Biochemist: A valine sits between two arginines in a loop of the putative HNH nuclease YajD, our target. How does the 75-residue minibinder meet it?

Target: MPMTGRCREPNCHNLVIRPLHYCNTHADKEVAYQESRQRWANQDNSKRYKDYDRKRNEDPLKSEQHKFYQTKQWKSLRRVAIARDNGLCQYCLSRGRVRTGKIVDHIVPYEIQPSNRSNLDNLAYCCSYCHKHKTEWEQIYYGTGFGNKHKDVVLVRKVSDIPDLKTP

Starting binder: QSRFERQLERYAEDLEQALEDDEDENISEEQARRIIRMLIRRVYRRNGIPDDEEETESFIRMYMRRLRSFFRRDQ

Structure prediction before any mutation:
């Protein structure tokens, strides 16, 4: 039998045969999705991706970080953190809002304090929006990221002490 | 409407939206109960109200009844 899924349009209950994502009623959305995918595929992202991965792998700290995320220890910590956090974004929750998480974040970044990488109290489940904005804040505050120099600043260890991240 | 009631309503609306957006059905019925309990406890603490287990369970039953359409029973 062909694999089926639900149309991605909000409140639409029509079935869609994979690999399509939108039903015939919302076929304009399917066309837009396929055009976006084609535009993305037509970019020379493989060279940019390979350059990014190569530079990351050549940096000893980034290489060690990448290896850590592949370990059973990390995967177990991730499960425990998600269960502790009830599947919710802790940064949204600290602002009185409820959203599901996606990424287990190091509150003090791995790059700043690798020795704290396995401390459950330094982990917070968060949504993609908060993770992106926290990463941007970290680059300014700590000086993290490629080509930057680390700053001599006080470590921010609590979710509640992270500056107000814009709500999605 | 009291601060207690406004906070509960906001959490209820957010959770309903999160469940509507949960395309992969990652939030189980059991997890929803845990989330609701945690949210109710946060509201009690923010308002200086002592925990009340019987009232909490009553709120959980009310919320789960409202949310039952998100948790299909195809057994």
């Amino acid at each position: 039998m062909p694999m089926t899924g639900r149309c991605r349009e909000p409140n639409c209950h029509n079935l869609v045969i994979r690999p399509l994502h939108y039903c015939n009623t919302h076929a304009d959305k399917e066309v837009a999705y396929q055009e976006s995918r084609q535009r993305w595929a037509n970019q020379d992202n493989s060279k940019r991706y390979k350059d990014y991965d190569r530079k990351r792998n050549e940096d000893p700290l980034k290489s060690e970080q990448h290896k850590f995320y592949q370990t059973k220890q990390w995967k177990s910590l991730r499960r425990v953190a998600i269960a502790r956090d009830n599947g919710l974004c802790q940064y949204c929750l600290s602002r009185g809002r409820v959203r599901t998480g996606k990424i287990v974040d190091h509150i003090v970044p791995y790059e700043i304090q690798p020795s704290n990488r396995s401390n459950l109290d330094n982990l917070a489940y968060c949504c993609s929006y908060c993770h992106k904005h926290k990463t941007e804040w970290e680059q300014i505050y700590y000086g993290t990221g490629f080509g930057n120099k680390h700053k001599d600043v006080v470590l921010v260890r609590k979710v509640s002490d992270i500056p107000d991240l814009k709500t999605p | 409407q009291s601060r207690f009631e406004r906070q509960l309503e906001r959490y209820a609306e957010d959770l309903e939206q999160a469940l509507e957006d949960d395309e992969d059905e990652n939030i189980s019925e059991e997890q929803a109960r845990r989330i609701i309990r945690m949210l109710i406890r946060r509201v009690y603490r923010r308002n200086g109200i002592p925990d009340d287990e019987e009232e909490t369970e009553s709120f959980i039953r009310m919320y789960m009844r409202r949310l039952r359409s998100f948790f299909r029973r195809d057994q």

Structural biologist: The binder's Y11 and D14, on helix 1, and L39, on helix 2, surround that valine, V98. Nearby, binder I35 rests on target L88, while binder M38 and R42 lean on target L93. All structures and binding changes here are computed by a prediction model, not measured.

Biochemist: The first trial changes the binder's D to M at position 14 and M to N at position 38. What happens?

Structural biologist: The pair is predicted to impair binding severely. D14 forms a salt bridge with target R97 and a hydrogen bond to the V98 backbone, which methionine's side chain cannot replace. Asparagine is also less hydrophobic against L93. The variant cannot be placed reliably, so these reasons are inferences.

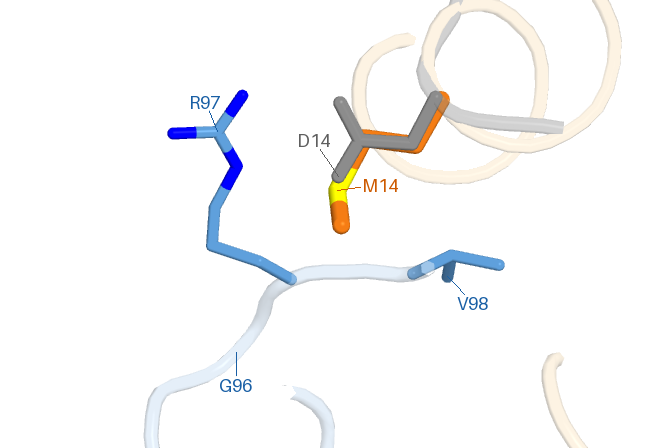
D to M at position 14 on the earlier pose, with the old side chain gray, the new orange, and target G96, R97 and V98 blue. These views use one predicted model apiece and draw its polar contacts as dashes; the text goes by what most predictions agree on, which may be fewer bonds.

Biochemist: And D to Y at position 14 with M to Y at position 38?

Structural biologist: That scores far below the starting design, with an uncertain pose. The charge facing R97 disappears, and either ring might crowd the target.

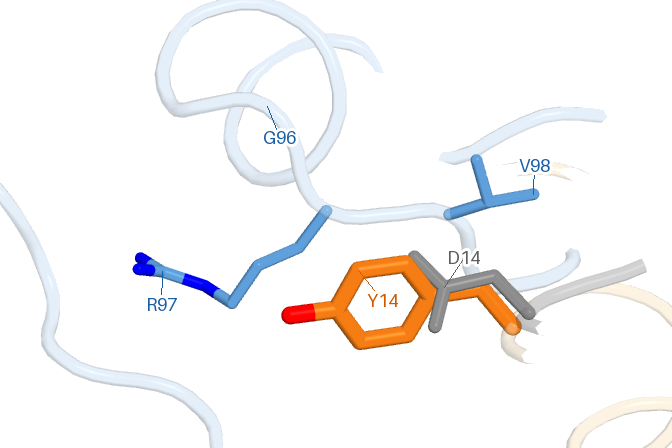
D to Y at position 14, with target G96, R97 and V98.

Biochemist: What about D to E at position 14 alone?

Structural biologist: It is expected to reduce affinity, and its position is unresolved. Glutamate keeps the charge but is one carbon longer, so reaching both R97 and the V98 backbone may require aspartate's length.

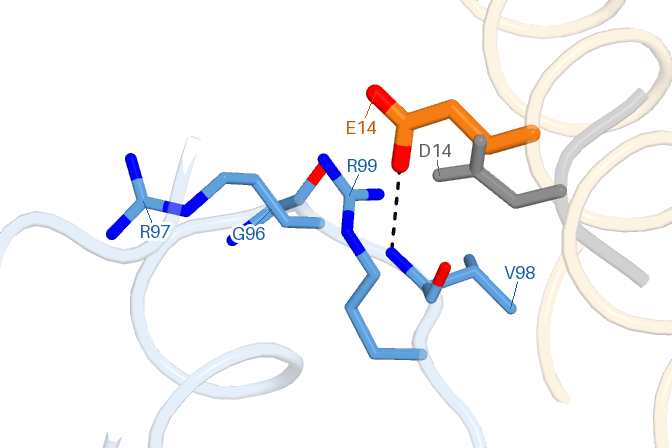
D to E at position 14, with target G96 through R99.

Biochemist: On helix 2, how does L to F at position 39 fare?

Structural biologist: The predicted effect is strongly negative. Leucine nestles against target V98, whereas the variant finds no dependable placement. Phenylalanine is hydrophobic too, but perhaps too bulky here.

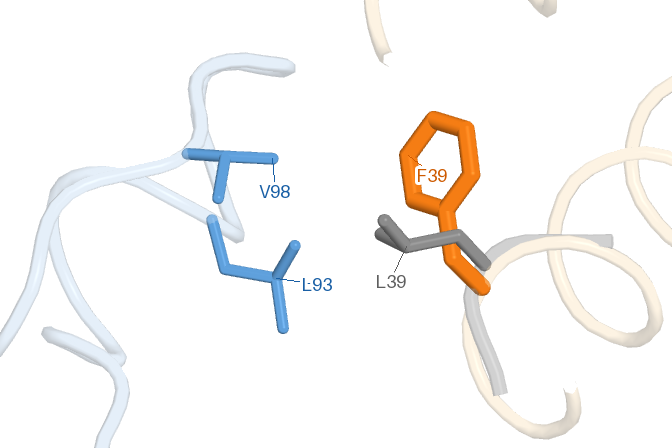
L to F at position 39 on the earlier pose, with target L93 and V98.

Biochemist: Next come Y to M at position 11 and I to V at position 35.

Structural biologist: This variant is predicted to bind more weakly. Y11 covers target G96 and V98, and I35 covers L88. Both replacements are smaller and may cover less, though the new arrangement is uncertain.

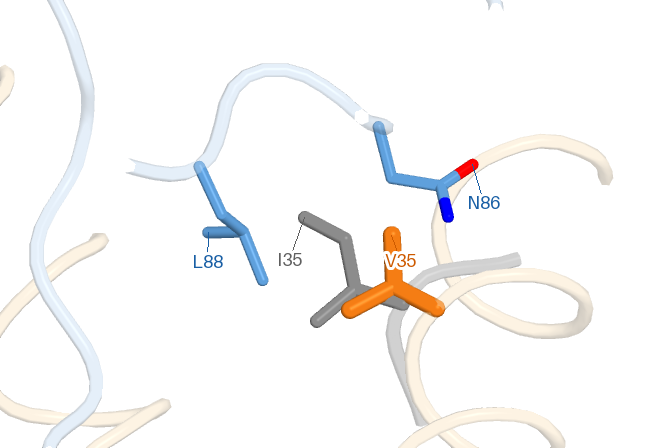
I to V at position 35, with target N86 and L88.

Biochemist: What of R to E at position 10 and L to M at position 15, both on helix 1?

Structural biologist: Together they are expected to reduce affinity sharply, and the pose becomes unreliable. R10 only grazes target G96 and R97, and L15 brushes V98, so the contacts don't explain such a drop.

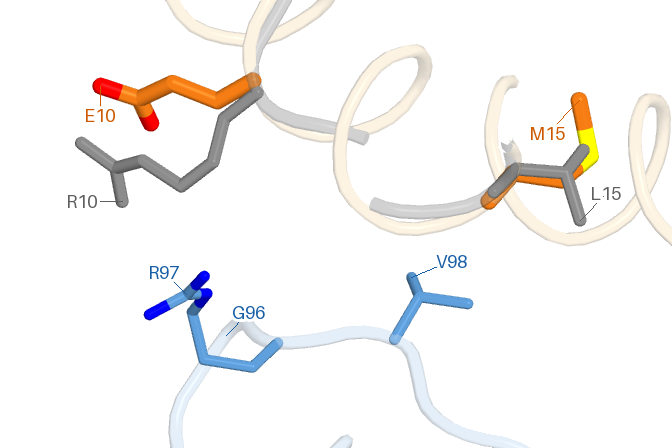
R to E at position 10 and L to M at position 15 on the earlier pose, with target G96, R97 and V98.

Biochemist: And D to P at position 14 with A to I at position 18?

Structural biologist: The pair scores far lower, without a trustworthy pose. Proline removes the carboxylate and tends to disrupt helices, while A18 only skims target T100. This trial cannot separate their effects.

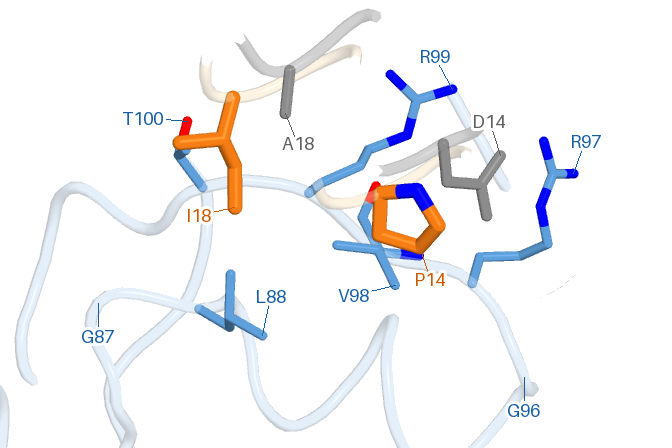
D to P at position 14 and A to I at position 18 on the earlier pose, with target residues including R97, V98 and T100.

Biochemist: How about R to I at position 10?

Structural biologist: It is predicted to improve binding, and this becomes the working design. Like arginine, isoleucine just brushes target G96 and R97, but the pose shifts and binder Q7 gains a hydrogen bond to the G96 backbone. Removing a positive charge near R97 may help, though glutamate's failure alongside the position 15 mutation leaves that uncertain.

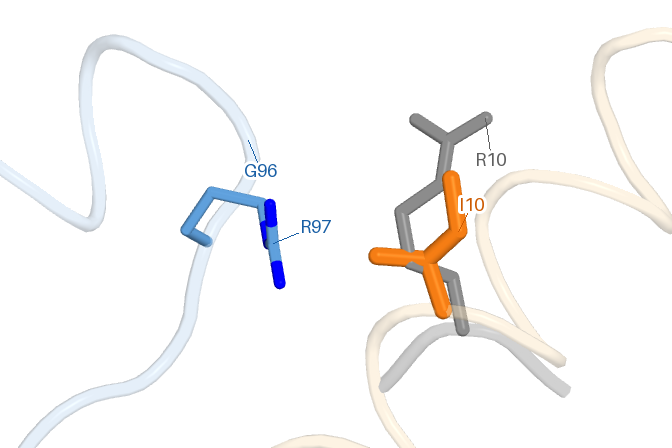
R to I at position 10, with target G96 and R97.

Biochemist: From there, what do D to S at position 14 and L to F at position 39 do?

Structural biologist: The variant scores far below the working design and cannot be positioned with confidence. Serine cannot form the salt bridge with R97, and this phenylalanine has already fared badly alone.

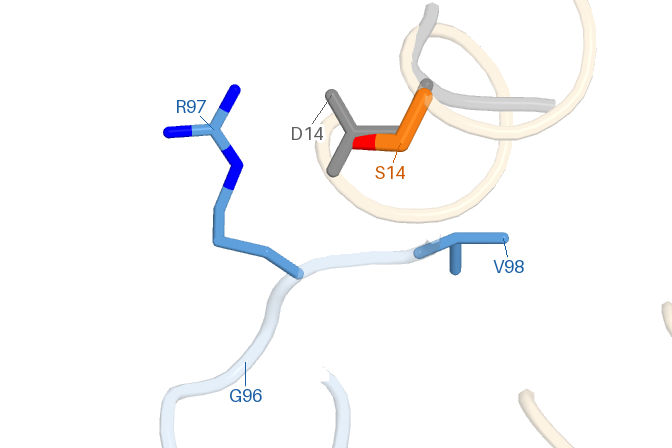
D to S at position 14 on the earlier pose, with target G96, R97 and V98.

Biochemist: And D to W at position 14?

Structural biologist: It is predicted to bind much more weakly, with no clear placement. A large, neutral ring presumably cannot reproduce aspartate's polar grip on R97 and the V98 backbone.

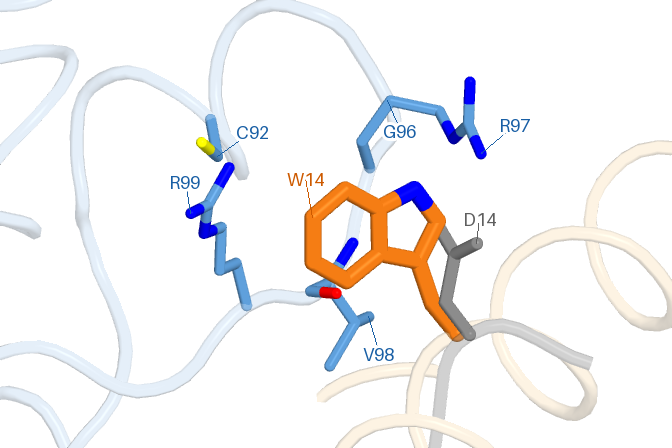
D to W at position 14 on the earlier pose, with target residues including R97 and V98.

Biochemist: Helix 2 now takes L to A at position 39 and R to I at position 42.

Structural biologist: The predicted effect is heavily negative, and the pose is in doubt. Alanine may leave a gap beside target V98, and isoleucine may lack arginine's reach to L93.

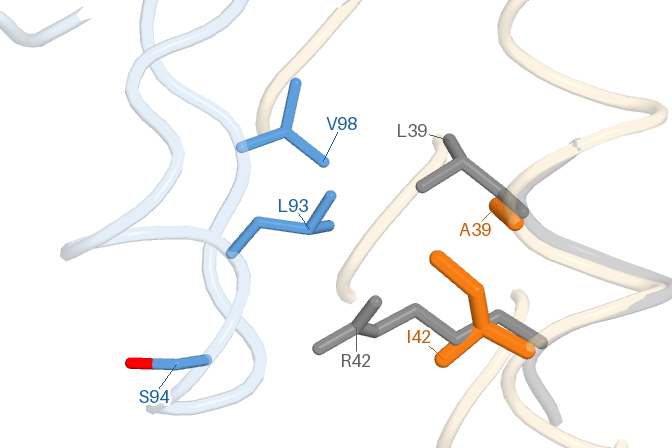
L to A at position 39 and R to I at position 42 on the earlier pose, with target L93, S94 and V98.

Biochemist: What about D to A at position 14 with I to H at position 27, in the binder's loop?

Structural biologist: Those are predicted to impair binding greatly, leaving the placement unsettled. I27 has only a glancing contact with target T100, so losing D14's polar bonds is the likelier cause.

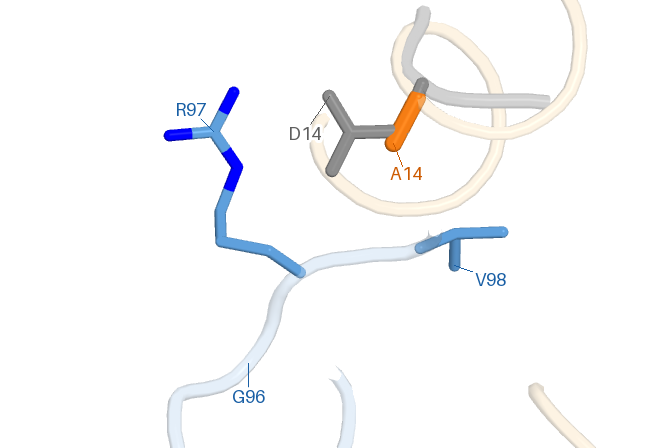
D to A at position 14 on the earlier pose, with target G96, R97 and V98.

Biochemist: Then A to I at position 12 and A to I at position 18?

Structural biologist: These are expected to enhance affinity, and both enter the working design. The pose shifts, and where A18 skims T100, the larger I18 lies against target V98, R99 and T100. Position 12 makes no lasting target contact either way. I18 plausibly contributes, which would point to proline in its earlier pairing, but neither mutation is isolated.

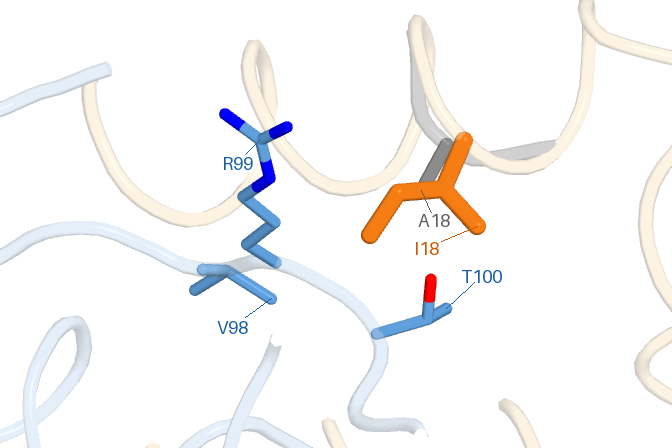
A to I at position 18, with the old binder on the new pose and target V98, R99 and T100.

Biochemist: And E to L at position 23, in the loop, with L to F at position 39?

Structural biologist: That scores far lower and yields no credible pose. Leucine cannot keep E23's salt bridge with target R8, but the phenylalanine could account for the drop by itself.

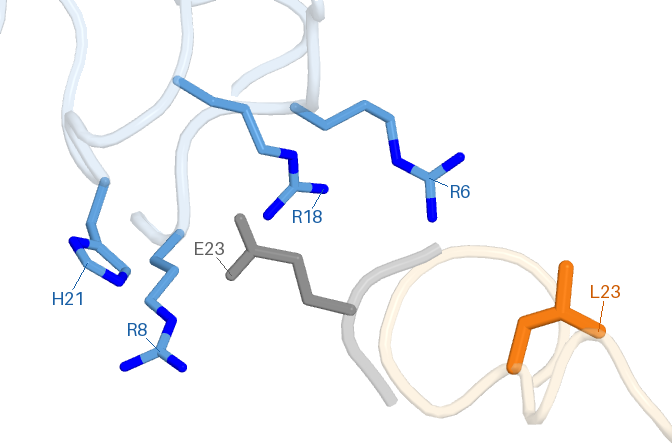
E to L at position 23 on the earlier pose, with target R6, R8, R18 and H21.

Biochemist: What follows from D to P at position 22 and Q to L at position 31?

Structural biologist: The predicted effect is positive, so both are carried forward. On helix 2, L31 settles against target N86, where glutamine has no stable contact. Loop position 22 stays clear of the target, though proline may stiffen the loop. As the pose shifts, binder D24 hydrogen-bonds to target T100 and binder E25 rests against it, while Q7 loses its bond to G96. Either mutation could be responsible.

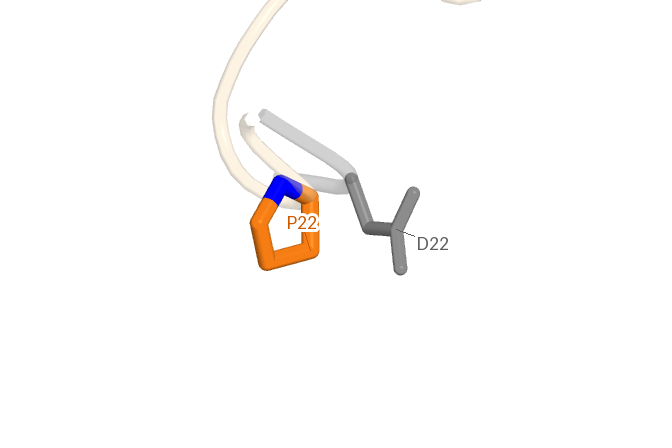
D to P at position 22, with the old binder on the new pose and no target residue close enough to draw.

Biochemist: How does R to S at position 6, on helix 1, compare?

Structural biologist: Predicted binding is essentially unchanged, and the working design stays. Serine removes a positive charge near the target's own R6, and binder D24 gains packing against T100, so that repulsion seems to cost little.

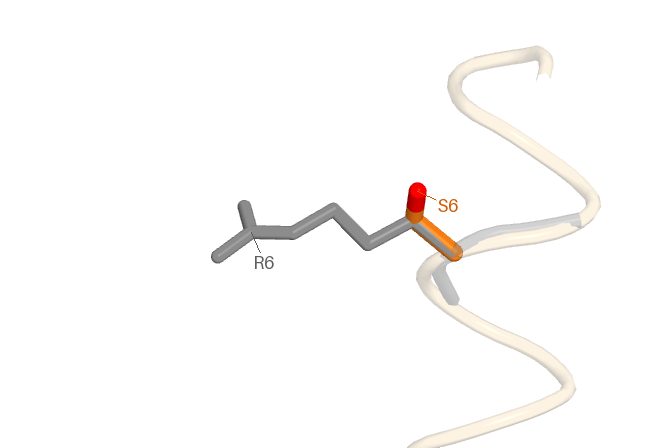
R to S at position 6, with the old binder on the new pose and no target residue close enough to draw.

Biochemist: And E to D at position 13 with E to Y at position 16?

Structural biologist: It scores about level, so neither is kept. The shorter aspartate loses E13's packing and salt bridge with target R6, while neither residue at 16 engages the target. That bridge appears dispensable.

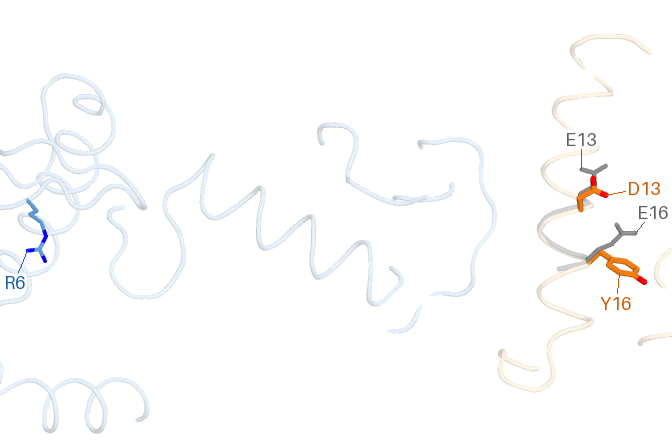
E to D at position 13 and E to Y at position 16, with target R6.

Biochemist: What about L to M at position 31 and I to A at position 35?

Structural biologist: They are expected to reduce affinity substantially. L31 sits snugly on target N86, and I35 on N86 and L88, whereas their replacements only graze this patch. Binder I27 gains packing on T100, apparently too little to compensate.

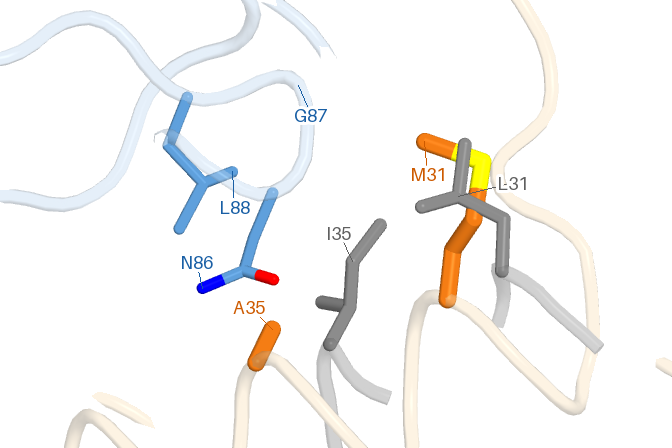
L to M at position 31 and I to A at position 35, with target N86, G87 and L88.

Biochemist: Which design is best overall?

Structural biologist: The working design, carrying I10, I12, I18, P22 and L31. It scores far above the start, with a confidently predicted interface.

Final binder: QSRFERQLEIYIEDLEQILEDPEDENISEELARRIIRMLIRRVYRRNGIPDDEEETESFIRMYMRRLRSFFRRDQ

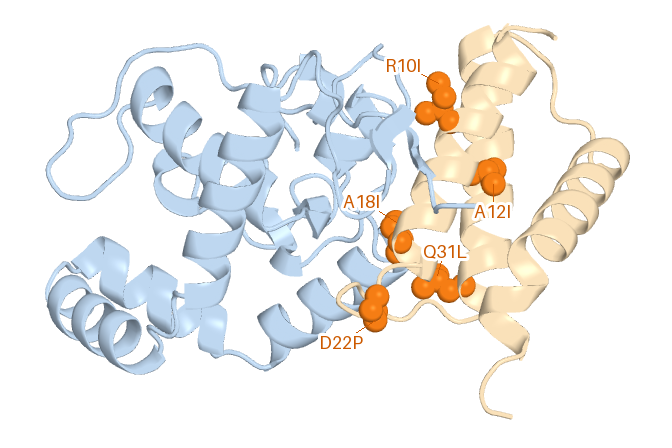
The final complex, with the target pale blue, the binder pale orange and the mutated side chains as orange spheres.

Biochemist: So what does this target want from a binder?

Structural biologist: The predictions favor aspartate at binder position 14, bonding to target R97 and the V98 backbone, with Y11, I18 and L39 packed around V98. They favor branched hydrophobic residues at 31 and 35 against target N86 and L88, and isoleucine over arginine at 10. The long M38 and R42 cover target L93, with R42 also hydrogen-bonding to its backbone, though neither is tested alone.

At the rim, binder E20 and E23 pair with target R18 and R37, and D24 and E25 meet T100, but their individual value is unknown. The modelled results argue against replacing D14, even with glutamate, putting phenylalanine at 39, or trimming the side chains that cover V98 and L88.